The target is a helicase associated domain-containing protein from the Streptomyces griseus group.

Target sequence: MPTPGSKEGGRLPARERAFRRGLAAARSFLEREGHLDVPQRHIEAFDGDHVRLGQWLSNVRRRRSTLSP

Starting binder: SKKERAFLKFLFDMYEFLLDMMEKADKMLEWLEKQDDPGAKGLKRLLIRILRIFEKIQEVLMDIILELANRGRRRERRRREEEEEERKKKKKQ

Computed backbone of the complex, before any changes:
Amino acid sequence: MPTPGSKEGGRLPARERAFRRGLAAARSFLEREGHLDVPQRHIEAFDGDHVRLGQWLSNVRRRRSTLSP
Amino acid sequence: SKKERAFLKFLFDMYEFLLDMMEKADKMLEWLEKQDDPGAKGLKRLLIRILRIFEKIQEVLMDIILELANRGRRRERRRREEEEEERKKKKKQ
């Protein structure tokens, strides 16, 4: 459980921390499986946590497709 | 393939390195914002330019990672199905 009221004094990094956790989960999957063919509903268990890696990759792909030329 | 897997790992290493550098630059900017001295203004502008460059590099890296993930998705699924069938045959023996 996270410690109540404990913030490391960072700025607005919550989105950045969530992105970095997704990236770490993708790396964990890659190191274990040897590829990044991740099922959409896959949940990666690593570092004492669970990350919805399939959704993370899908979201990253969608974000890239909406960026202007 | 072994080369594609190794290259993908390298891309993740580079992406994580850039994220670490950008996080450090953001903390430096936070510290510089507390300094009311003219020399800090020049350094802030430099860090902002560096961050823009890192963002562009990260965009390219993520594009390559996603492209390889898409290509590998079909090949690895087929390969895993073949490996599972071989393992089932060995267990039956």

All structures and binding outcomes here are computer predictions, not measurements.

## Design 1: D26Y

In the binder's first helix, D26 lies close to the like-charged target E16. Replacing it with tyrosine is predicted to boost binding. The ring packs on L12 in a target loop, so the gain probably combines relief of repulsion with new nonpolar contact. This design becomes the parent.

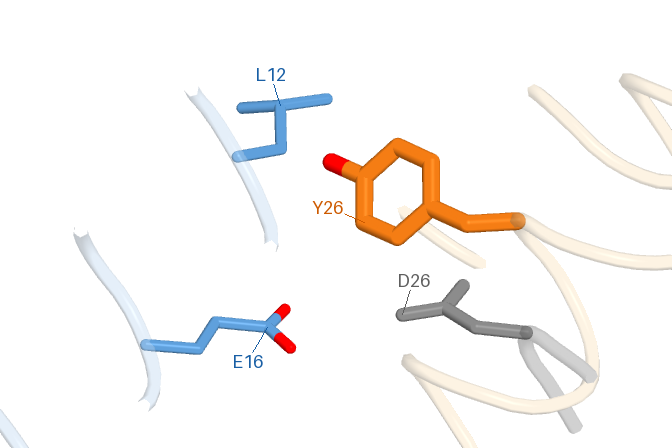
D26Y beside target L12 and E16, with the old side chain gray, the new one orange and target residues blue. Only one of the repeated predictions is pictured each time, with dashes for its possible hydrogen bonds; the description keeps to bonds found in a majority of the models.

## Design 2: L19M, L66I, A69S, R73L

Binder L19 packs on target R20 and hydrogen-bonds to it through backbone. In the second helix, L66 grazes the target, A69 rests on target L36, and R73 pairs with target D37. Computed binding goes down sharply. M19 and I66 still pack, but S69 hardly reaches L36, and L73 cannot form the salt bridge. Weaker anchoring on that loop may be responsible, though no mutation is isolated.

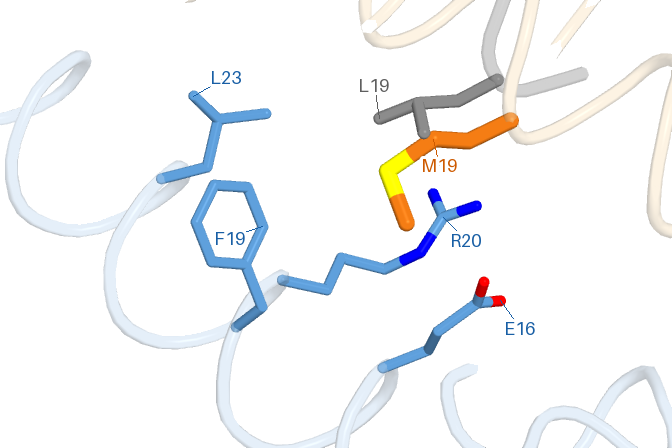
L19M with target E16, F19, R20 and L23.

## Design 3: D13S, E30I, D63N, E76Q

Binder D13 and D63 form salt bridges with target R27 and R64 respectively, while E30 and E76 make little or no contact. The modelled interface deteriorates badly. S13 hydrogen-bonds to R27 and N63 packs on R64, but neither pairs by charge. Removing several acids plausibly suits this arginine-rich target poorly.

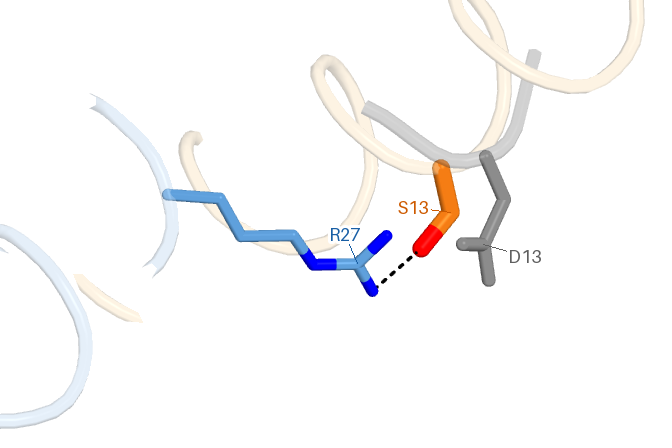
D13S facing target R27.

## Design 4: Y15A, K56D

Binder Y15 packs on F19 and L23 of a target helix; K56 has no stable contact. The predicted effect is positive. A15 still touches L23, and binder Q58 and M62 now reach F19, suggesting that removing the ring lets the second helix approach. D56 makes no steady contact but could help through overall charge. Both mutations enter the parent.

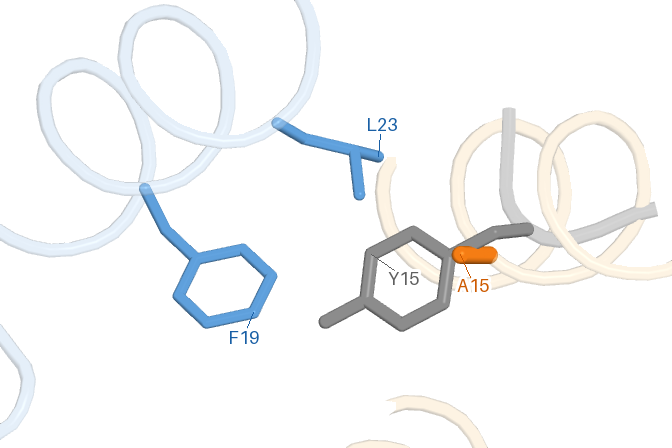
Y15A against target F19 and L23.

## Design 5: L8I

Binder L8 packs on target L30. With isoleucine here, computed binding is essentially unchanged. I8 only brushes L30, so close packing at this edge seems dispensable, unless small gains elsewhere compensate. The parent keeps leucine.

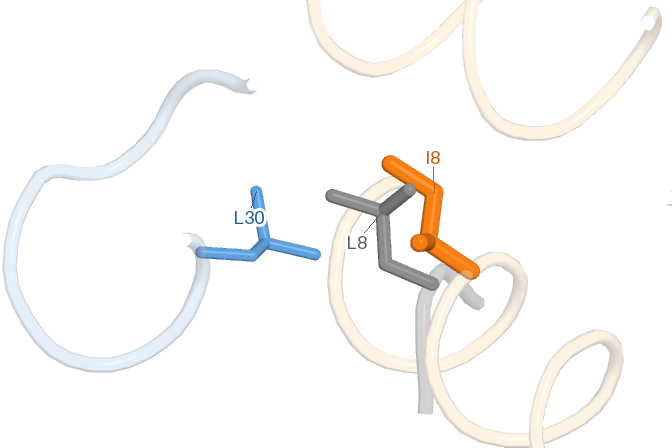
L8I next to target L30.

## Design 6: F12K, M22V

Binder F12 nestles among target L23, A26, R27 and L30, whereas M22 just grazes target E16. The predicted effect is strongly negative, and the binder finds no reliable placement. F12K is the likelier cause, since it puts a positive charge into a largely nonpolar patch beside an arginine.

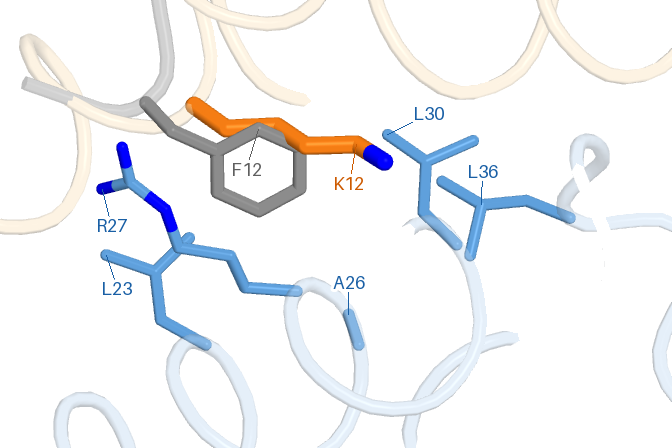
F12K laid onto the parent's pose, with target L23, A26, R27, L30 and L36.

## Design 7: D20N, Y26W, Q58S, A69I

In the parent, D20 pairs with target R20, and Y26 packs on target P13 and E16, hydrogen-bonding to the latter. Binder Q58 touches target F19, and A69 touches target L36. The set is predicted to diminish binding greatly. The pose shifts: N20 offers a hydrogen bond in place of the salt bridge, S58 loses F19, and W26 lies on target G9, L12 and P13. I69 stays on L36, but binder L66 and N70 lose contacts there. Several losses probably add up.

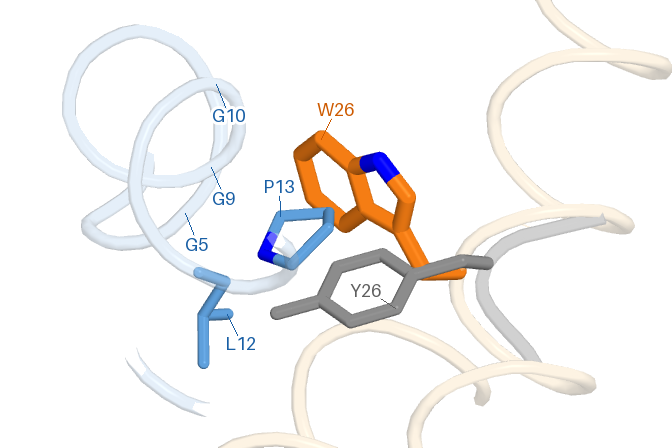
Y26W with target G5, G9, G10, L12 and P13, the old binder laid onto the new pose.

## Design 8: Y26F

This mutation removes the hydroxyl from binder Y26, which hydrogen-bonds to target E16. The modelled interface holds steady. F26 packs on target L12 and P13, suggesting that the ring matters more than the hydrogen bond. Tyrosine stays.

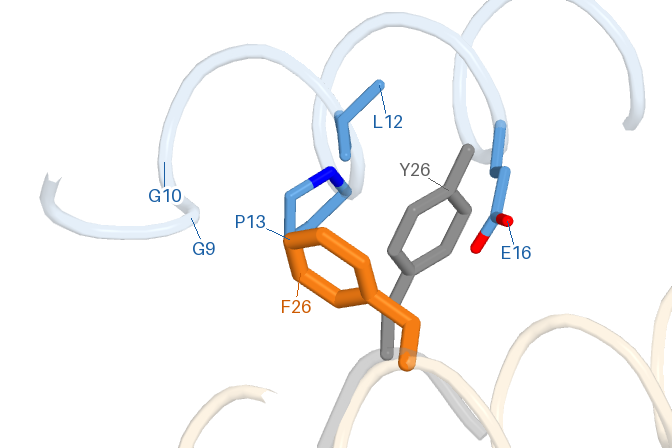
Y26F with target G9, G10, L12, P13 and E16, the old binder laid onto the new pose.

## Design 9: L8P, L66A

Binder L8 rests on target L30, and L66 on target L36 and R61. Computed binding goes down. P8 still touches L30, but A66 scarcely reaches the target, and the pose shifts, pulling binder M62 off target L23 and W56. Lost bulk at 66 or a helix disturbed by proline could each explain it.

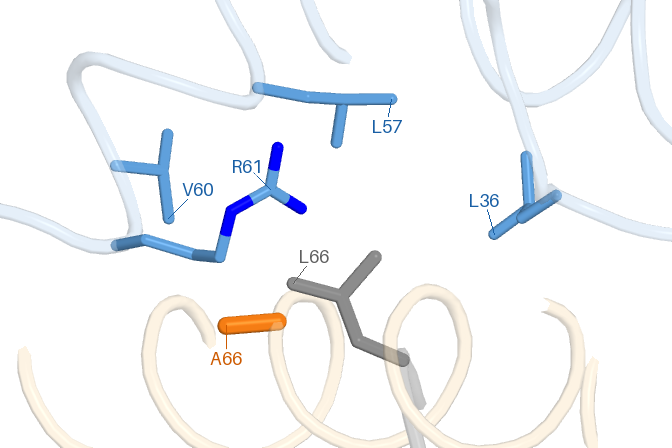
L66A with target L36, L57, V60 and R61.

## Design 10: Y26W, E30R, N70K, R77N

Binder Y26 sits on target P13 and E16, and E30 has no steady partner. N70 hydrogen-bonds to the backbone of target L36 and D37, while R77 pairs with D37. The modelled interface deteriorates. W26 packs on target G9 and L12, but R30, K70 and N77 make no lasting contact. The loosened hold on the D37 loop is a likely cause, though tryptophan may also contribute.

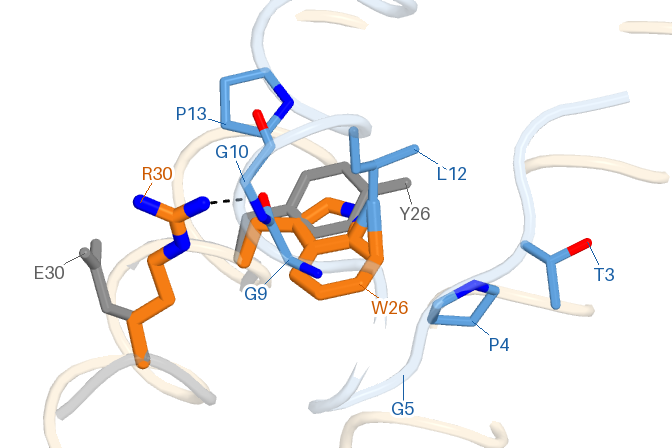
Y26W and E30R with target T3, P4, G5, G9, G10, L12 and P13, the old binder laid onto the new pose.

## Design 11: E59H

Binder E59 makes only glancing contact with target L67. The predicted effect of histidine is neutral. H59 merely skims target V60, R63 and R64, apparently too lightly to matter, and the parent stands.

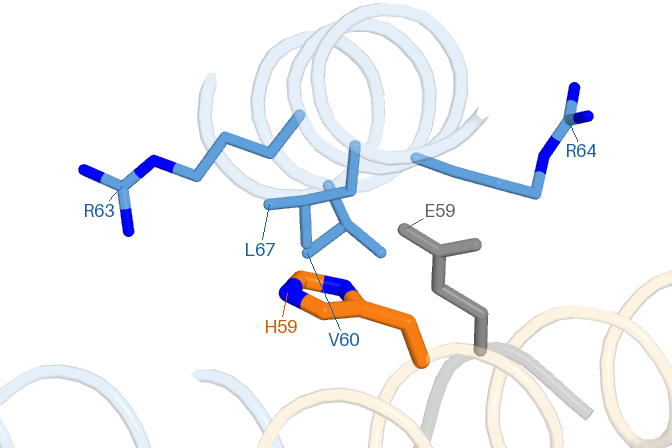
E59H near target V60, R63, R64 and L67.

## Design 12: N70E

Binder N70 packs on target L36 and D37 and hydrogen-bonds to their backbone. Glutamate is predicted to diminish binding. E70 leaves that loop for a salt bridge with target R64. The new pair apparently cannot replace the backbone bonds, for which asparagine's amide is a donor and a carboxylate is not.

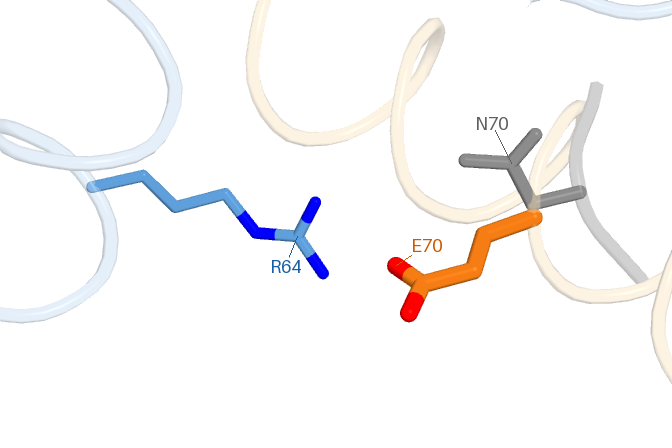
N70E with target R64, the old binder laid onto the new pose.

## Design 13: Q58L

Binder Q58 packs on target F19. With leucine, computed binding stays about level. L58 also covers F19, but binder M62 loses contact with target F19 and L23, so the packing may simply be redistributed. The parent is unchanged.

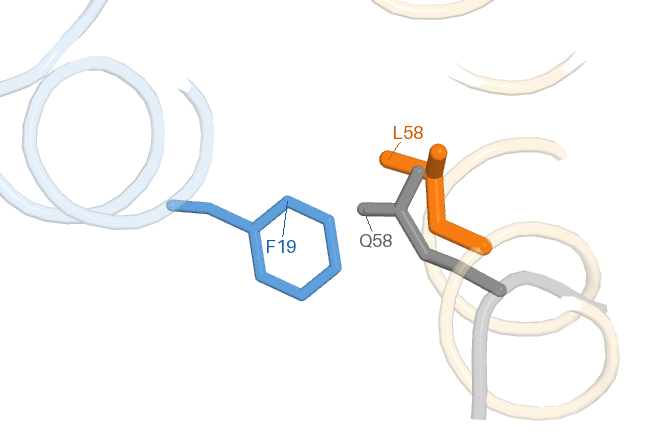
Q58L against target F19.

## Design 14: F12E, L19M, D20E, D63E

Binder F12 fills the patch between target L23 and L30, L19 packs on target F19 and R20, and D20 and D63 pair with target R20 and R63 respectively. The modelled interface deteriorates severely, leaving no dependable pose. The other swaps are conservative, so suspicion falls on exchanging the ring at 12 for a charge.

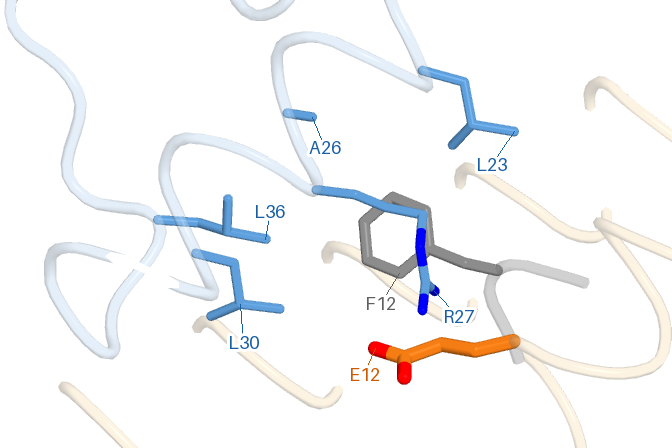
F12E with target L23, A26, R27, L30 and L36.

## Design 15: F12E, E16S

Binder F12 occupies the same patch, and binder E16 forms a salt bridge with target R27. Computed binding barely moves, but the pose is different. E12 now pairs with target R15 and R63 and packs on target F19, while S16 hydrogen-bonds to target R64. This looks like an alternative way of docking, not evidence that the original patch accepts glutamate. Neither mutation is kept.

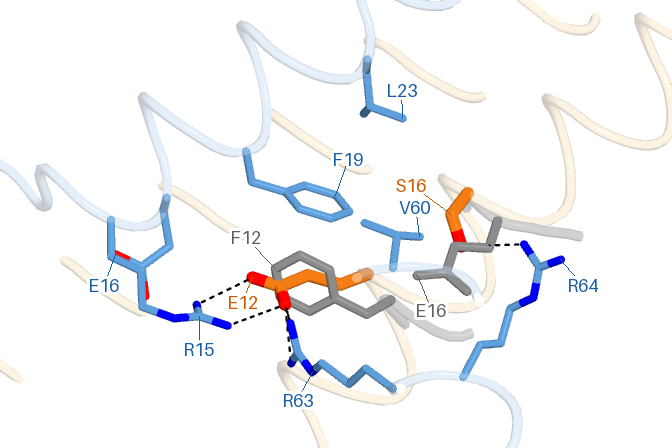
F12E and E16S with target R15, E16, F19, L23, V60, R63 and R64, the old binder laid onto the new pose.

## Design 16: Q58L, E59H, D63L, A69N

Along the binder's second helix, Q58 packs on target F19, E59 grazes target L67, D63 pairs with target R63, and A69 rests on target L36. The modelled interface improves, and all four mutations are kept. L58 stays on F19, H59 hydrogen-bonds to the backbone of target V60 and packs on target R64, and L63 trades the salt bridge for packing on V60. N69 hydrogen-bonds to the L36 backbone and to target D37. Since Q58L and E59H were each neutral alone, the gain probably involves D63L, A69N or cooperation within the set.

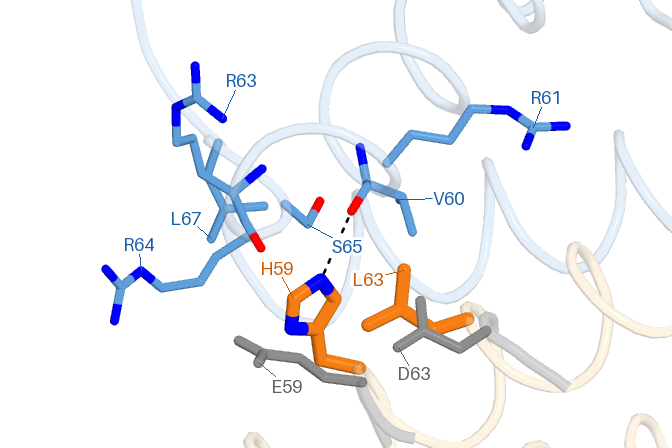
E59H and D63L with target V60, R61, R63, R64, S65 and L67.

## The final design

Design 16 is the best overall, with a confidently modelled interface and predicted binding far above the start. It carries Y15A, D26Y, K56D, Q58L, E59H, D63L and A69N.

Final binder: SKKERAFLKFLFDMAEFLLDMMEKAYKMLEWLEKQDDPGAKGLKRLLIRILRIFEDILHVLMLIILELNNRGRRRERRRREEEEEERKKKKKQ

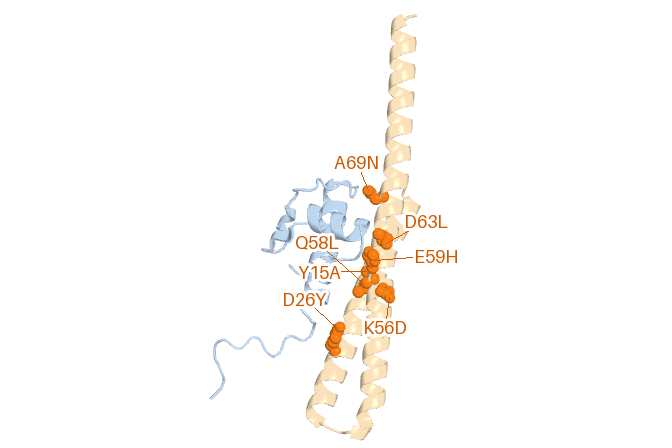
The final complex, with the target pale blue, the binder pale orange and side chains that differ from the start as orange spheres.

## What the target wants

On the binder's first helix, the predictions favor F12 in the patch formed by target L23, A26, R27 and L30, with acids at 13, 16, 20 and 23 facing target R27 and R20. Position 26 suits tyrosine or phenylalanine against target L12 and P13. A small residue at 15 appears to leave room at target F19, though it was only tested alongside K56D.

On the second helix, the favored design has nonpolar side chains at 58, 62, 63 and 66, covering target F19, W56, L57, V60 and R61, with H59 beside them. The target's L36–D37 loop seems best served by hydrogen-bonding amides at 69 and 70 and an arginine at 73.

The predictions argue against a charge at 12 in this pose, an acid at 26 or 70, and stripping several acids from the binder at once. Tryptophan at 26, proline at 8 and alanine at 66 are also suspect, although each appeared only with other mutations.